Shaping an antibody against a bacterial PH domain-containing protein

Let us begin with a lysine, the lone positive charge in a site dominated by acidic and hydrophobic side chains. It sits on a helix of our target, a PH domain-containing protein from the Bacteroidota/Chlorobiota group.

Here is the target: MADESEQEYQAWQEDIQYLVDVLKESFESTDASYYQDDLNNILYVELEGLDDYSDEEITEIAKPILEELDLDFEDIFLLPKNV

And here is the starting antibody Fv: VH: EVQLVESGGGLVQPGGSLRLSCAASGFPLELVWMNWVRQAPGKGLEWVGEIRNSIYSTTTHYAESVKGRFTISRDDSKNSLYLQMNSLKTEDTAVYYCARLYDYTPFLMRGPGSKDPWGQGTTVTVSS VL: DIVMTQTPLSLSVTPGQPASISCKSSQSLVDSLGDTLLNWVLQKPGQSPQRLIYELSKRFSGVPDRFSGSGSGTDFTLKISRVEAEDVGVYYCMQSLELITFGQGTKLEIK

The two are predicted to dock like this:
Amino acid sequence: MADESEQEYQAWQEDIQYLVDVLKESFESTDASYYQDDLNNILYVELEGLDDYSDEEITEIAKPILEELDLDFEDIFLLPKNV
Amino acid sequence: EVQLVESGGGLVQPGGSLRLSCAASGFPLELVWMNWVRQAPGKGLEWVGEIRNSIYSTTTHYAESVKGRFTISRDDSKNSLYLQMNSLKTEDTAVYYCARLYDYTPFLMRGPGSKDPWGQGTTVTVSS
Amino acid sequence: DIVMTQTPLSLSVTPGQPASISCKSSQSLVDSLGDTLLNWVLQKPGQSPQRLIYELSKRFSGVPDRFSGSGSGTDFTLKISRVEAEDVGVYYCMQSLELITFGQGTKLEIK
Repeated sequence: MADESEQEYQAWQEDIQYLVDVLKESFESTDASYYQDDLNNILYVELEGLDDYSDEEITEIAKPILEELDLDFEDIFLLPKNV
Repeated sequence: EVQLVESGGGLVQPGGSLRLSCAASGFPLELVWMNWVRQAPGKGLEWVGEIRNSIYSTTTHYAESVKGRFTISRDDSKNSLYLQMNSLKTEDTAVYYCARLYDYTPFLMRGPGSKDPWGQGTTVTVSS
Repeated sequence: DIVMTQTPLSLSVTPGQPASISCKSSQSLVDSLGDTLLNWVLQKPGQSPQRLIYELSKRFSGVPDRFSGSGSGTDFTLKISRVEAEDVGVYYCMQSLELITFGQGTKLEIK
């Protein structure tokens, strides 16, 4: 039981990392990271170079990826990773 | 949990002013586009206006019925949204709600599992 | 501005029977991604509004599958396959393509 719960947690973290890696590649970003607010079930993804895209381009690139991977967050925020 | 709490409603005379507040919790208000919606007694829902996120620029839009009289603002350090209402008319009498009505914006991707938070509203009565 | 027109404005339904509410927009609600930005909102008696459906046919969490949305770029339908007592309230269509506009609302009552 505890081992299965730990395996489920590890799989969840791997799914998040996969999402971040796909976003990094799709935005041609050189550096990506994430952090969570577990209390509110929110994911924050930081992407270097995100601010080089127009608002419409960000949604056009990210929305299909997030819908396909279908991670169970309340919100996912995409943030530029720069100074 | 995501919560929205409106306050500041009351009784005011025509031509008067009132400032409504919306306290947000459970999400970073500065990243989110927010809306004010109102409902006159016995009437339907009416969009009042929006304010976009404050990170890069803050843009506001208003319904024609309130343009020039109402101003939406935010104080992200207090996680709060405001509606300044000036030159009030009797037809502005309503319950006022703040709400998140956009599911995909440049910085926000709301999933299908998310709640749709609304507060209980705050009542504004414009009467002689 | 995009005008939203609902029909009927009032509907009385026997419990267990289907209900259908129509909404028409003055222009297409399809965005550049091909998604239709049409929402359905329910306000139960004495309660705040709540969205049931977004992007034409997608249900929010906790919304029963007896609610379904469908339509084209300008003509939309909310169906309730089997009306229950808890479904009483006012239903609004709402577009979110160009700012926000609500329909007039449809009051659903139980016979």

Every structure and binding effect I describe is computed, not measured. H: and L: mark the antibody's heavy and light chains, target residues have no prefix, and numbering runs sequentially along each chain.

At the start, CDR-H3 pairs its backbone with a target strand at Ile76 and Leu78, CDR-H1 covers Phe77, and the light chain faces the helix bearing our lysine, Lys63. Each round tests a mutation in the best design so far, which I call the parent sequence.

Round 1. We take H:Arg100Tyr in CDR-H3, where the arginine forms a salt bridge with Asp75. The predicted verdict is that binding worsens, so the parent sequence stays. The tyrosine finds no stable partner, and H:Tyr56 loses contact with Pro80. The missing charge need not be the cause, since a bulky, rigid ring may simply fit poorly here.

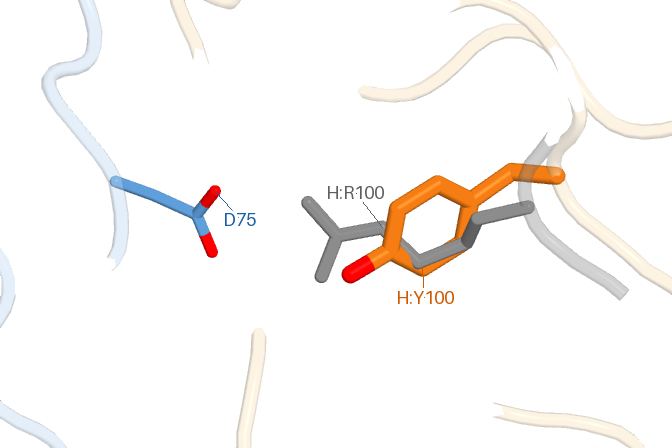
H:Arg100Tyr beside Asp75, with the old side chain in gray, the new one in orange and the target in blue. These views use one predicted model apiece and draw its polar contacts as dashes; the discussion ignores those that don't recur across predictions.

Round 2. H:Pro106Val replaces a CDR-H3 proline that rests against Asp55. With valine on the binder, computed binding is flat, and we keep the proline. Valine also meets Asp55, so a small nonpolar side chain seems to suffice. Nearby packing increases, while H:Arg110 loses its salt bridge to Asp75 and H:Tyr56 leaves Pro80.

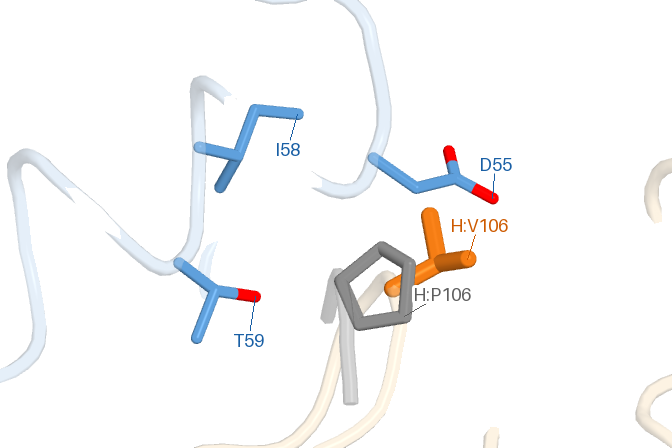
H:Pro106Val with the target's Asp55, Ile58 and Thr59.

Round 3. Over in CDR-H1, H:Val32Trp changes a valine that lies against Phe77. When it enters the parent sequence, predicted binding declines sharply, and we set it aside. The complex cannot be modelled with confidence, so I have no new contacts to describe. Plausibly, the large indole ring overfills the space beside Phe77.

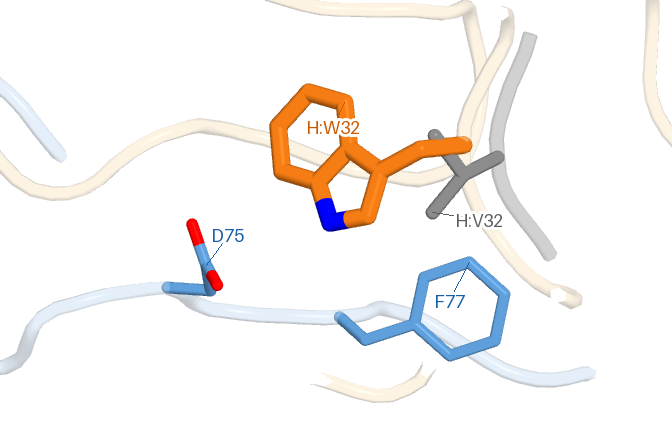
H:Val32Trp with the target's Asp75 and Phe77.

Round 4. H:Phe107Tyr adds a hydroxyl to a CDR-H3 residue whose backbone hydrogen-bonds to that of Leu78. Grafting it onto the parent sequence leaves the modelled grip essentially unchanged, so phenylalanine stays. Tyrosine preserves the backbone bond and also touches Leu50 and Ile58. Either ring appears able to support the strand pairing.

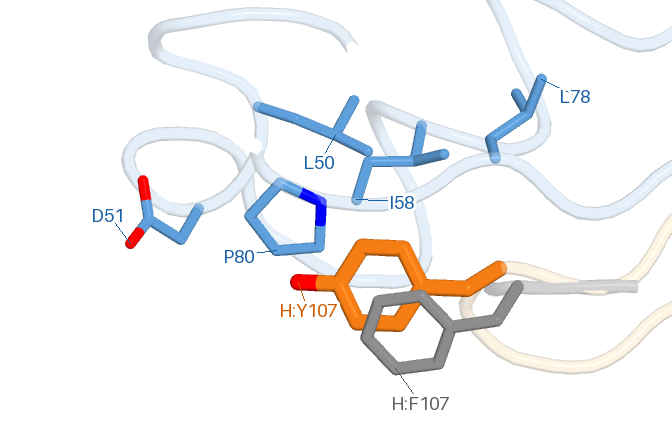
H:Phe107Tyr among the target's Leu50, Ile58, Leu78 and Pro80.

Round 5. Next door, H:Leu108Ile reshapes a side chain lying across Asp75 and Phe77. It is expected to be neutral for binding and is not carried forward. Isoleucine keeps Phe77 but lets go of Asp75, while H:Phe107 picks up Ile58. Moving the branch point seems to trade one modest contact for another.

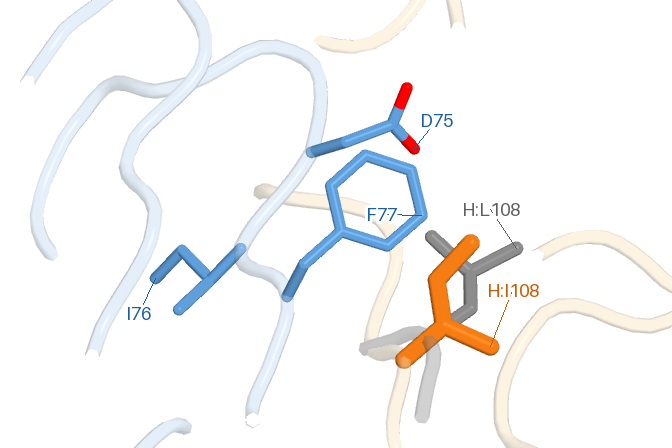
H:Leu108Ile beside the target's Asp75, Ile76 and Phe77.

Round 6. Further along CDR-H3 comes H:Met109Phe. The methionine touches Leu66 and pairs its backbone with Ile76. The computed verdict is improved binding, and this becomes the parent sequence. Phenylalanine retains those interactions and also reaches Thr59, Ala62, Lys63 and Leu78. Its broad ring probably fills the space between helix and strand better than the slender methionine does.

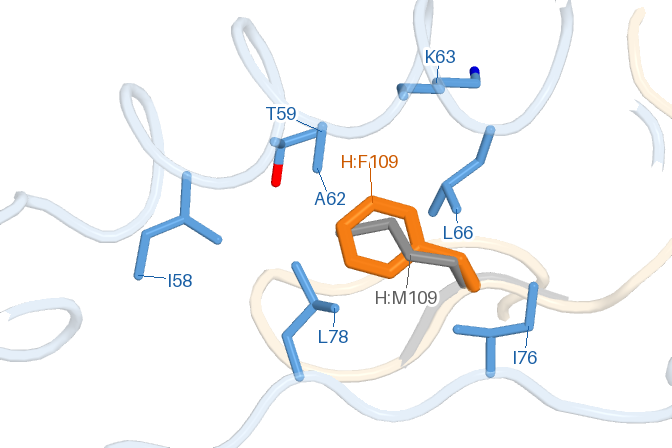
H:Met109Phe among the target's Thr59, Ala62, Lys63, Leu66, Ile76 and Leu78.

Round 7. H:Arg100Gly removes the CDR-H3 arginine side chain and its salt bridge to Asp75. With glycine on the binder, predicted binding is level with the parent sequence, which we retain. Glycine makes no lasting contact, but H:Ile55 now meets Asp51 and Ile58, and H:Tyr56 hydrogen-bonds to the Asp51 backbone. The bridge looks dispensable in this background, which suggests that tyrosine's earlier problem is its shape.

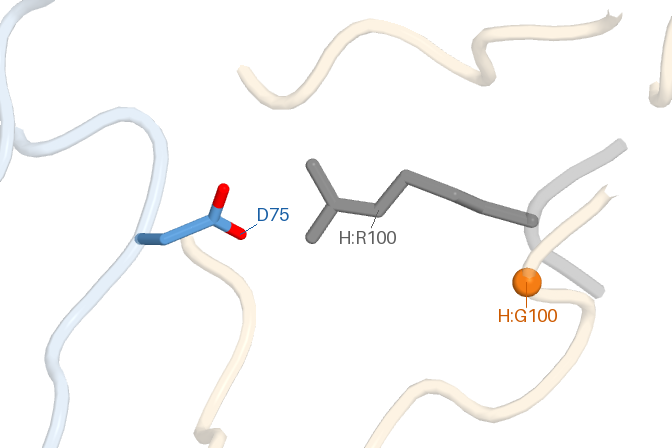
H:Arg100Gly beside the target's Asp75.

Round 8. We cross to CDR-L1 for L:Asp35Thr. The aspartate forms a salt bridge with Lys63 but also sits near the negative Glu67. When threonine is introduced, modelled binding holds steady, and the parent sequence stands. Threonine only grazes Lys63, and L:Lys58 now lies near that same positive charge. Lost attraction to Lys63 may be offset by relief from Glu67.

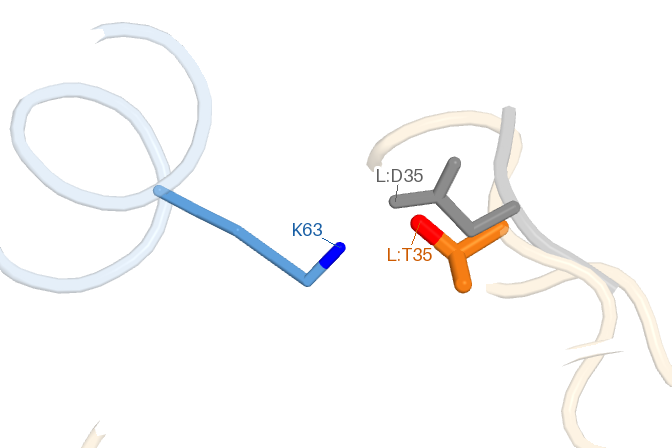
L:Asp35Thr beside the target's Lys63.

Round 9. In CDR-H2, H:Tyr56Arg replaces a ring that leans on Pro80. Grafting it in improves the predicted grip, and we carry it forward. Arginine forms a salt bridge with Asp55 and hydrogen-bonds to the backbone of Asp51 and Tyr53. H:Ile55 takes over Pro80, though CDR-H1 sheds some packing. The likely advantage is that a guanidinium group can satisfy an acid and backbone carbonyls at once.

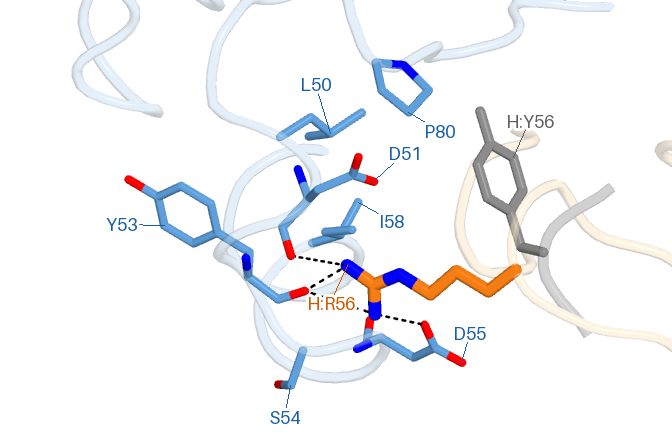
H:Tyr56Arg with the target's Asp51, Tyr53, Asp55 and Pro80.

Round 10. H:Pro28Met alters a CDR-H1 proline in contact with Phe77. It is expected to be detrimental to binding, so the proline remains. Methionine merely brushes Tyr44. H:Leu31 regains Leu79, but H:Arg110 loses its bridge to Asp75 and H:Gly111 its backbone bond to Phe73. Proline's compact, rigid ring may help seat this loop against Phe77.

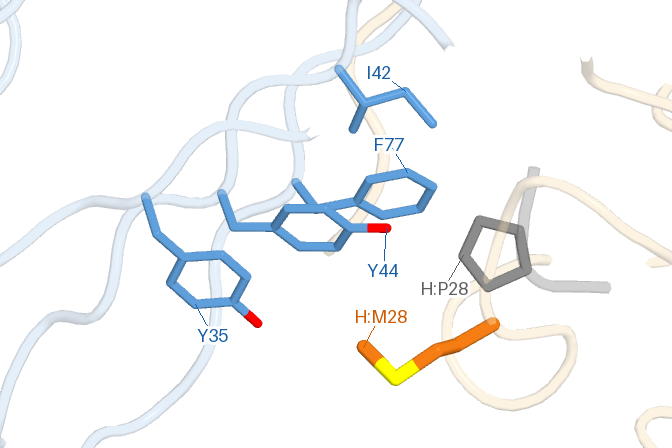
H:Pro28Met with the target's Tyr35, Ile42, Tyr44 and Phe77.

Round 11. Back in CDR-H3, H:Tyr104Leu exchanges a ring that lies along Lys63 and Glu67. The predicted verdict is weaker binding, and we keep the tyrosine. Leucine touches Thr59 and Lys63 but not Glu67, and L:Ser32 loses its hydrogen bond to Glu60. A flat aromatic face probably covers the long side chains of this helix better than a branched aliphatic group.

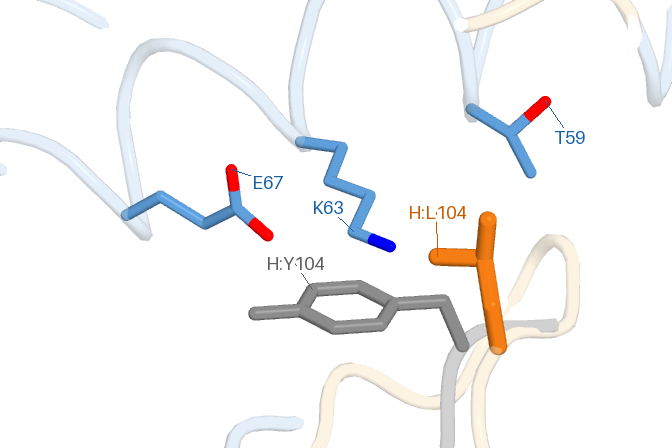
H:Tyr104Leu with the target's Thr59, Lys63 and Glu67.

Round 12. L:Glu55Arg reverses a charge in CDR-L2, where glutamate pairs with Lys63 and lies close to Glu67. With arginine on the binder, computed binding is flat, so glutamate stays. Arginine pairs with Glu67 instead and lies close to Lys63, while L:Lys58 loses its own bridge to Glu67. Either charge meets both attraction and repulsion here, which may explain the tie.

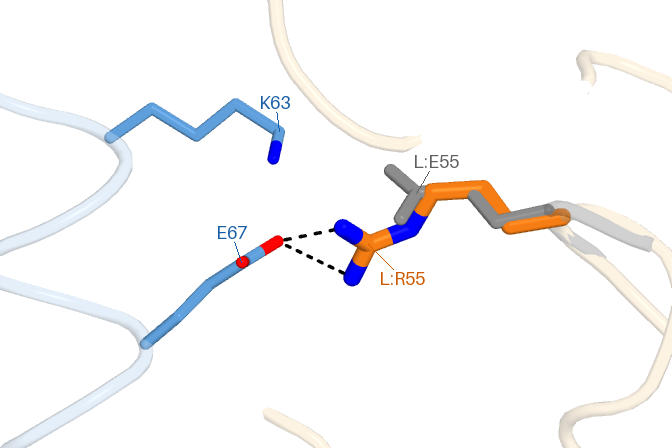
L:Glu55Arg with the target's Lys63 and Glu67.

Round 13. H:Leu108Gly strips away the CDR-H3 side chain covering Asp75 and Phe77. When it is introduced, predicted binding holds steady, and the parent sequence is unchanged. Glycine only skims Ile76 and Phe77, the H:Arg110 bridge to Asp75 disappears, and H:Leu31 gains Leu79. I infer that leucine contributes little net benefit at this position.

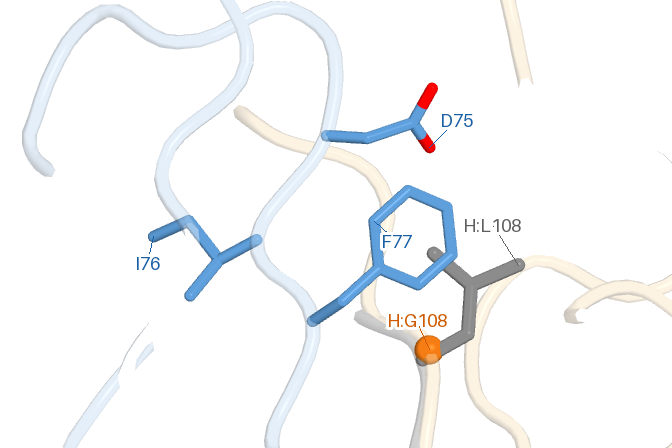
H:Leu108Gly beside the target's Asp75, Ile76 and Phe77.

Round 14. L:Ser32Thr adds a methyl group to a CDR-L1 serine that hydrogen-bonds to Glu60. Grafting it on leaves the modelled grip about the same, and we stay with serine. Threonine makes the same bond, so the shared hydroxyl seems to do the job, with the methyl merely tolerated.

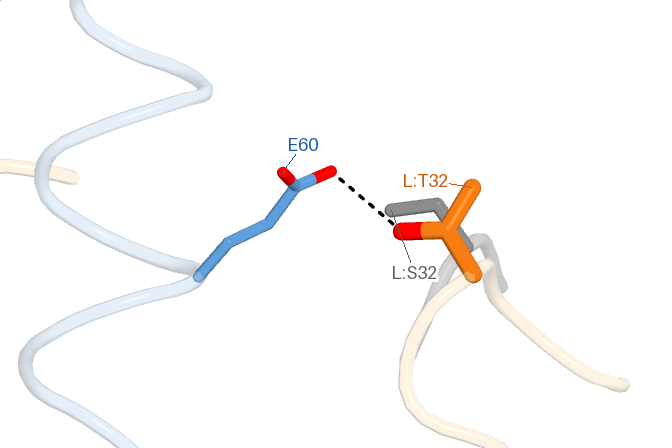
L:Ser32Thr beside the target's Glu60.

Round 15. H:Arg56Leu replaces the CDR-H2 arginine that engages Asp55 and the backbone of Asp51 and Tyr53. It is predicted to harm binding, so arginine is retained. Leucine has no persistent contact with the target, and some recovered CDR-H1 packing does not compensate. Presumably a shorter side chain without charge or hydrogen-bond donors has little to offer this polar patch.

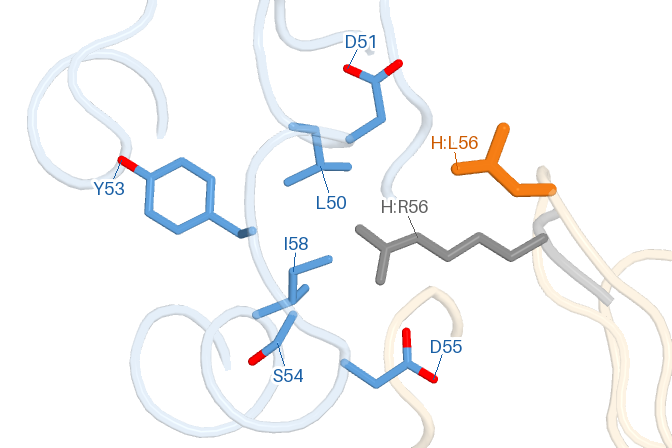
H:Arg56Leu with the target's Asp51, Tyr53 and Asp55.

Round 16. H:Leu108Tyr puts a phenol ring where the CDR-H3 leucine meets Asp75 and Phe77. The computed verdict is stronger binding, giving us a new parent sequence. Tyrosine keeps that packing and adds a hydrogen bond to Asp75. The antibody also gains packing against Tyr44, Leu79 and Pro80, while losing some polar contacts, including the H:Arg110 bridge. Since isoleucine and glycine change little, the gain plausibly comes from combining a ring with a hydroxyl.

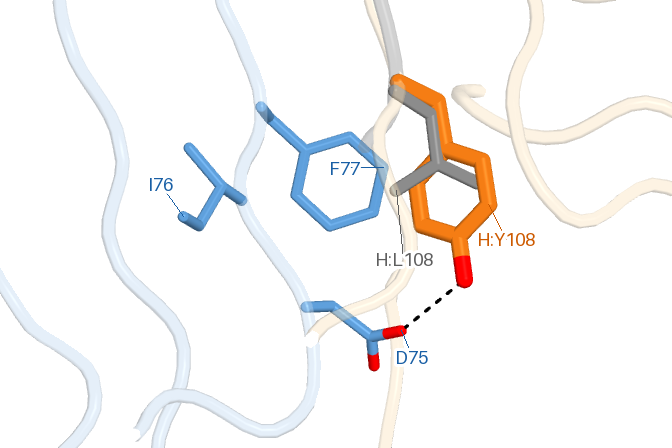
H:Leu108Tyr beside the target's Asp75, Ile76 and Phe77.

Round 17. H:Ser114Arg lengthens a CDR-H3 residue that touches Glu74. With arginine on the binder, predicted binding is flat, and serine stays. Arginine forms salt bridges with Asp72 and Glu74 and hydrogen-bonds to the Phe73 backbone, while H:Phe109 loses Thr59. The contacts alone do not explain the tie. Perhaps ordering a flexible side chain and stripping water from the charges cancels the gain.

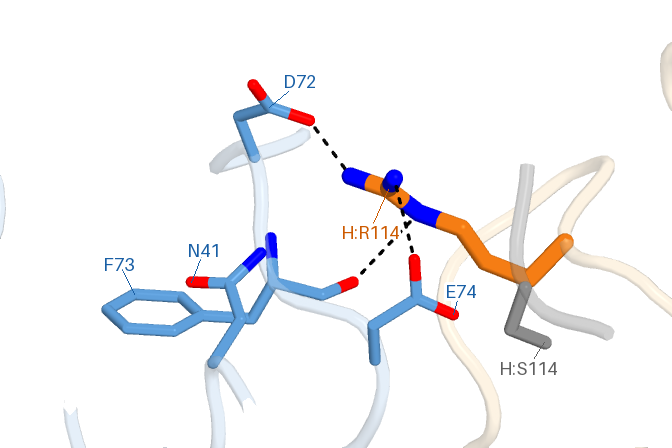
H:Ser114Arg with the target's Asp72, Phe73 and Glu74.

The best design in the series therefore carries H:Tyr56Arg/H:Leu108Tyr/H:Met109Phe. It is predicted to bind far better than the start, and its interface is modelled with confidence.

Here is its sequence: VH: EVQLVESGGGLVQPGGSLRLSCAASGFPLELVWMNWVRQAPGKGLEWVGEIRNSIRSTTTHYAESVKGRFTISRDDSKNSLYLQMNSLKTEDTAVYYCARLYDYTPFYFRGPGSKDPWGQGTTVTVSS VL: DIVMTQTPLSLSVTPGQPASISCKSSQSLVDSLGDTLLNWVLQKPGQSPQRLIYELSKRFSGVPDRFSGSGSGTDFTLKISRVEAEDVGVYYCMQSLELITFGQGTKLEIK

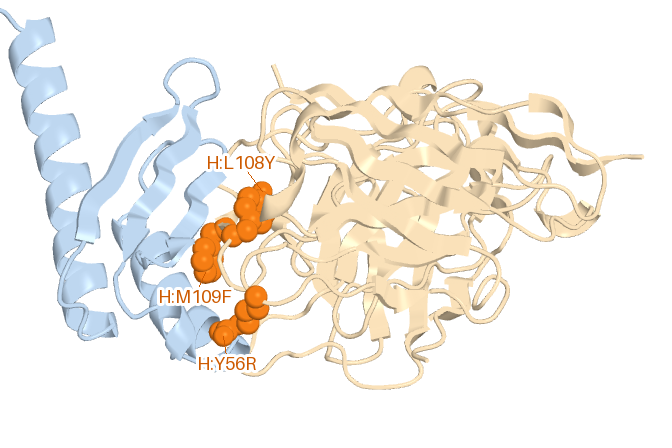
The whole final complex, with the target in pale blue, the antibody in pale orange and the side chains of H:Tyr56Arg/H:Leu108Tyr/H:Met109Phe as orange spheres.

So what does this target want? The predictions favor a CDR-H3 that pairs its backbone with Ile76 and Leu78 and presents aromatic side chains around that pairing. H:Phe109 fills the space between helix and strand, H:Tyr108 covers Phe77 while hydrogen-bonding to Asp75, and H:Tyr104 lies along Lys63. In CDR-H2 they favor a long, positive hydrogen-bond donor, H:Arg56, for Asp55 and the neighboring backbone. In CDR-H1 they favor the compact H:Pro28 and H:Val32 against Phe77.

Salt bridges alone are a poor guide, since the charge changes tried around Lys63, Glu67 and Glu74 leave predicted binding about the same. The predictions argue against tyrosine in place of H:Arg100, methionine in place of H:Pro28, leucine in place of H:Arg56 or H:Tyr104 and, above all, a bulky tryptophan in place of H:Val32.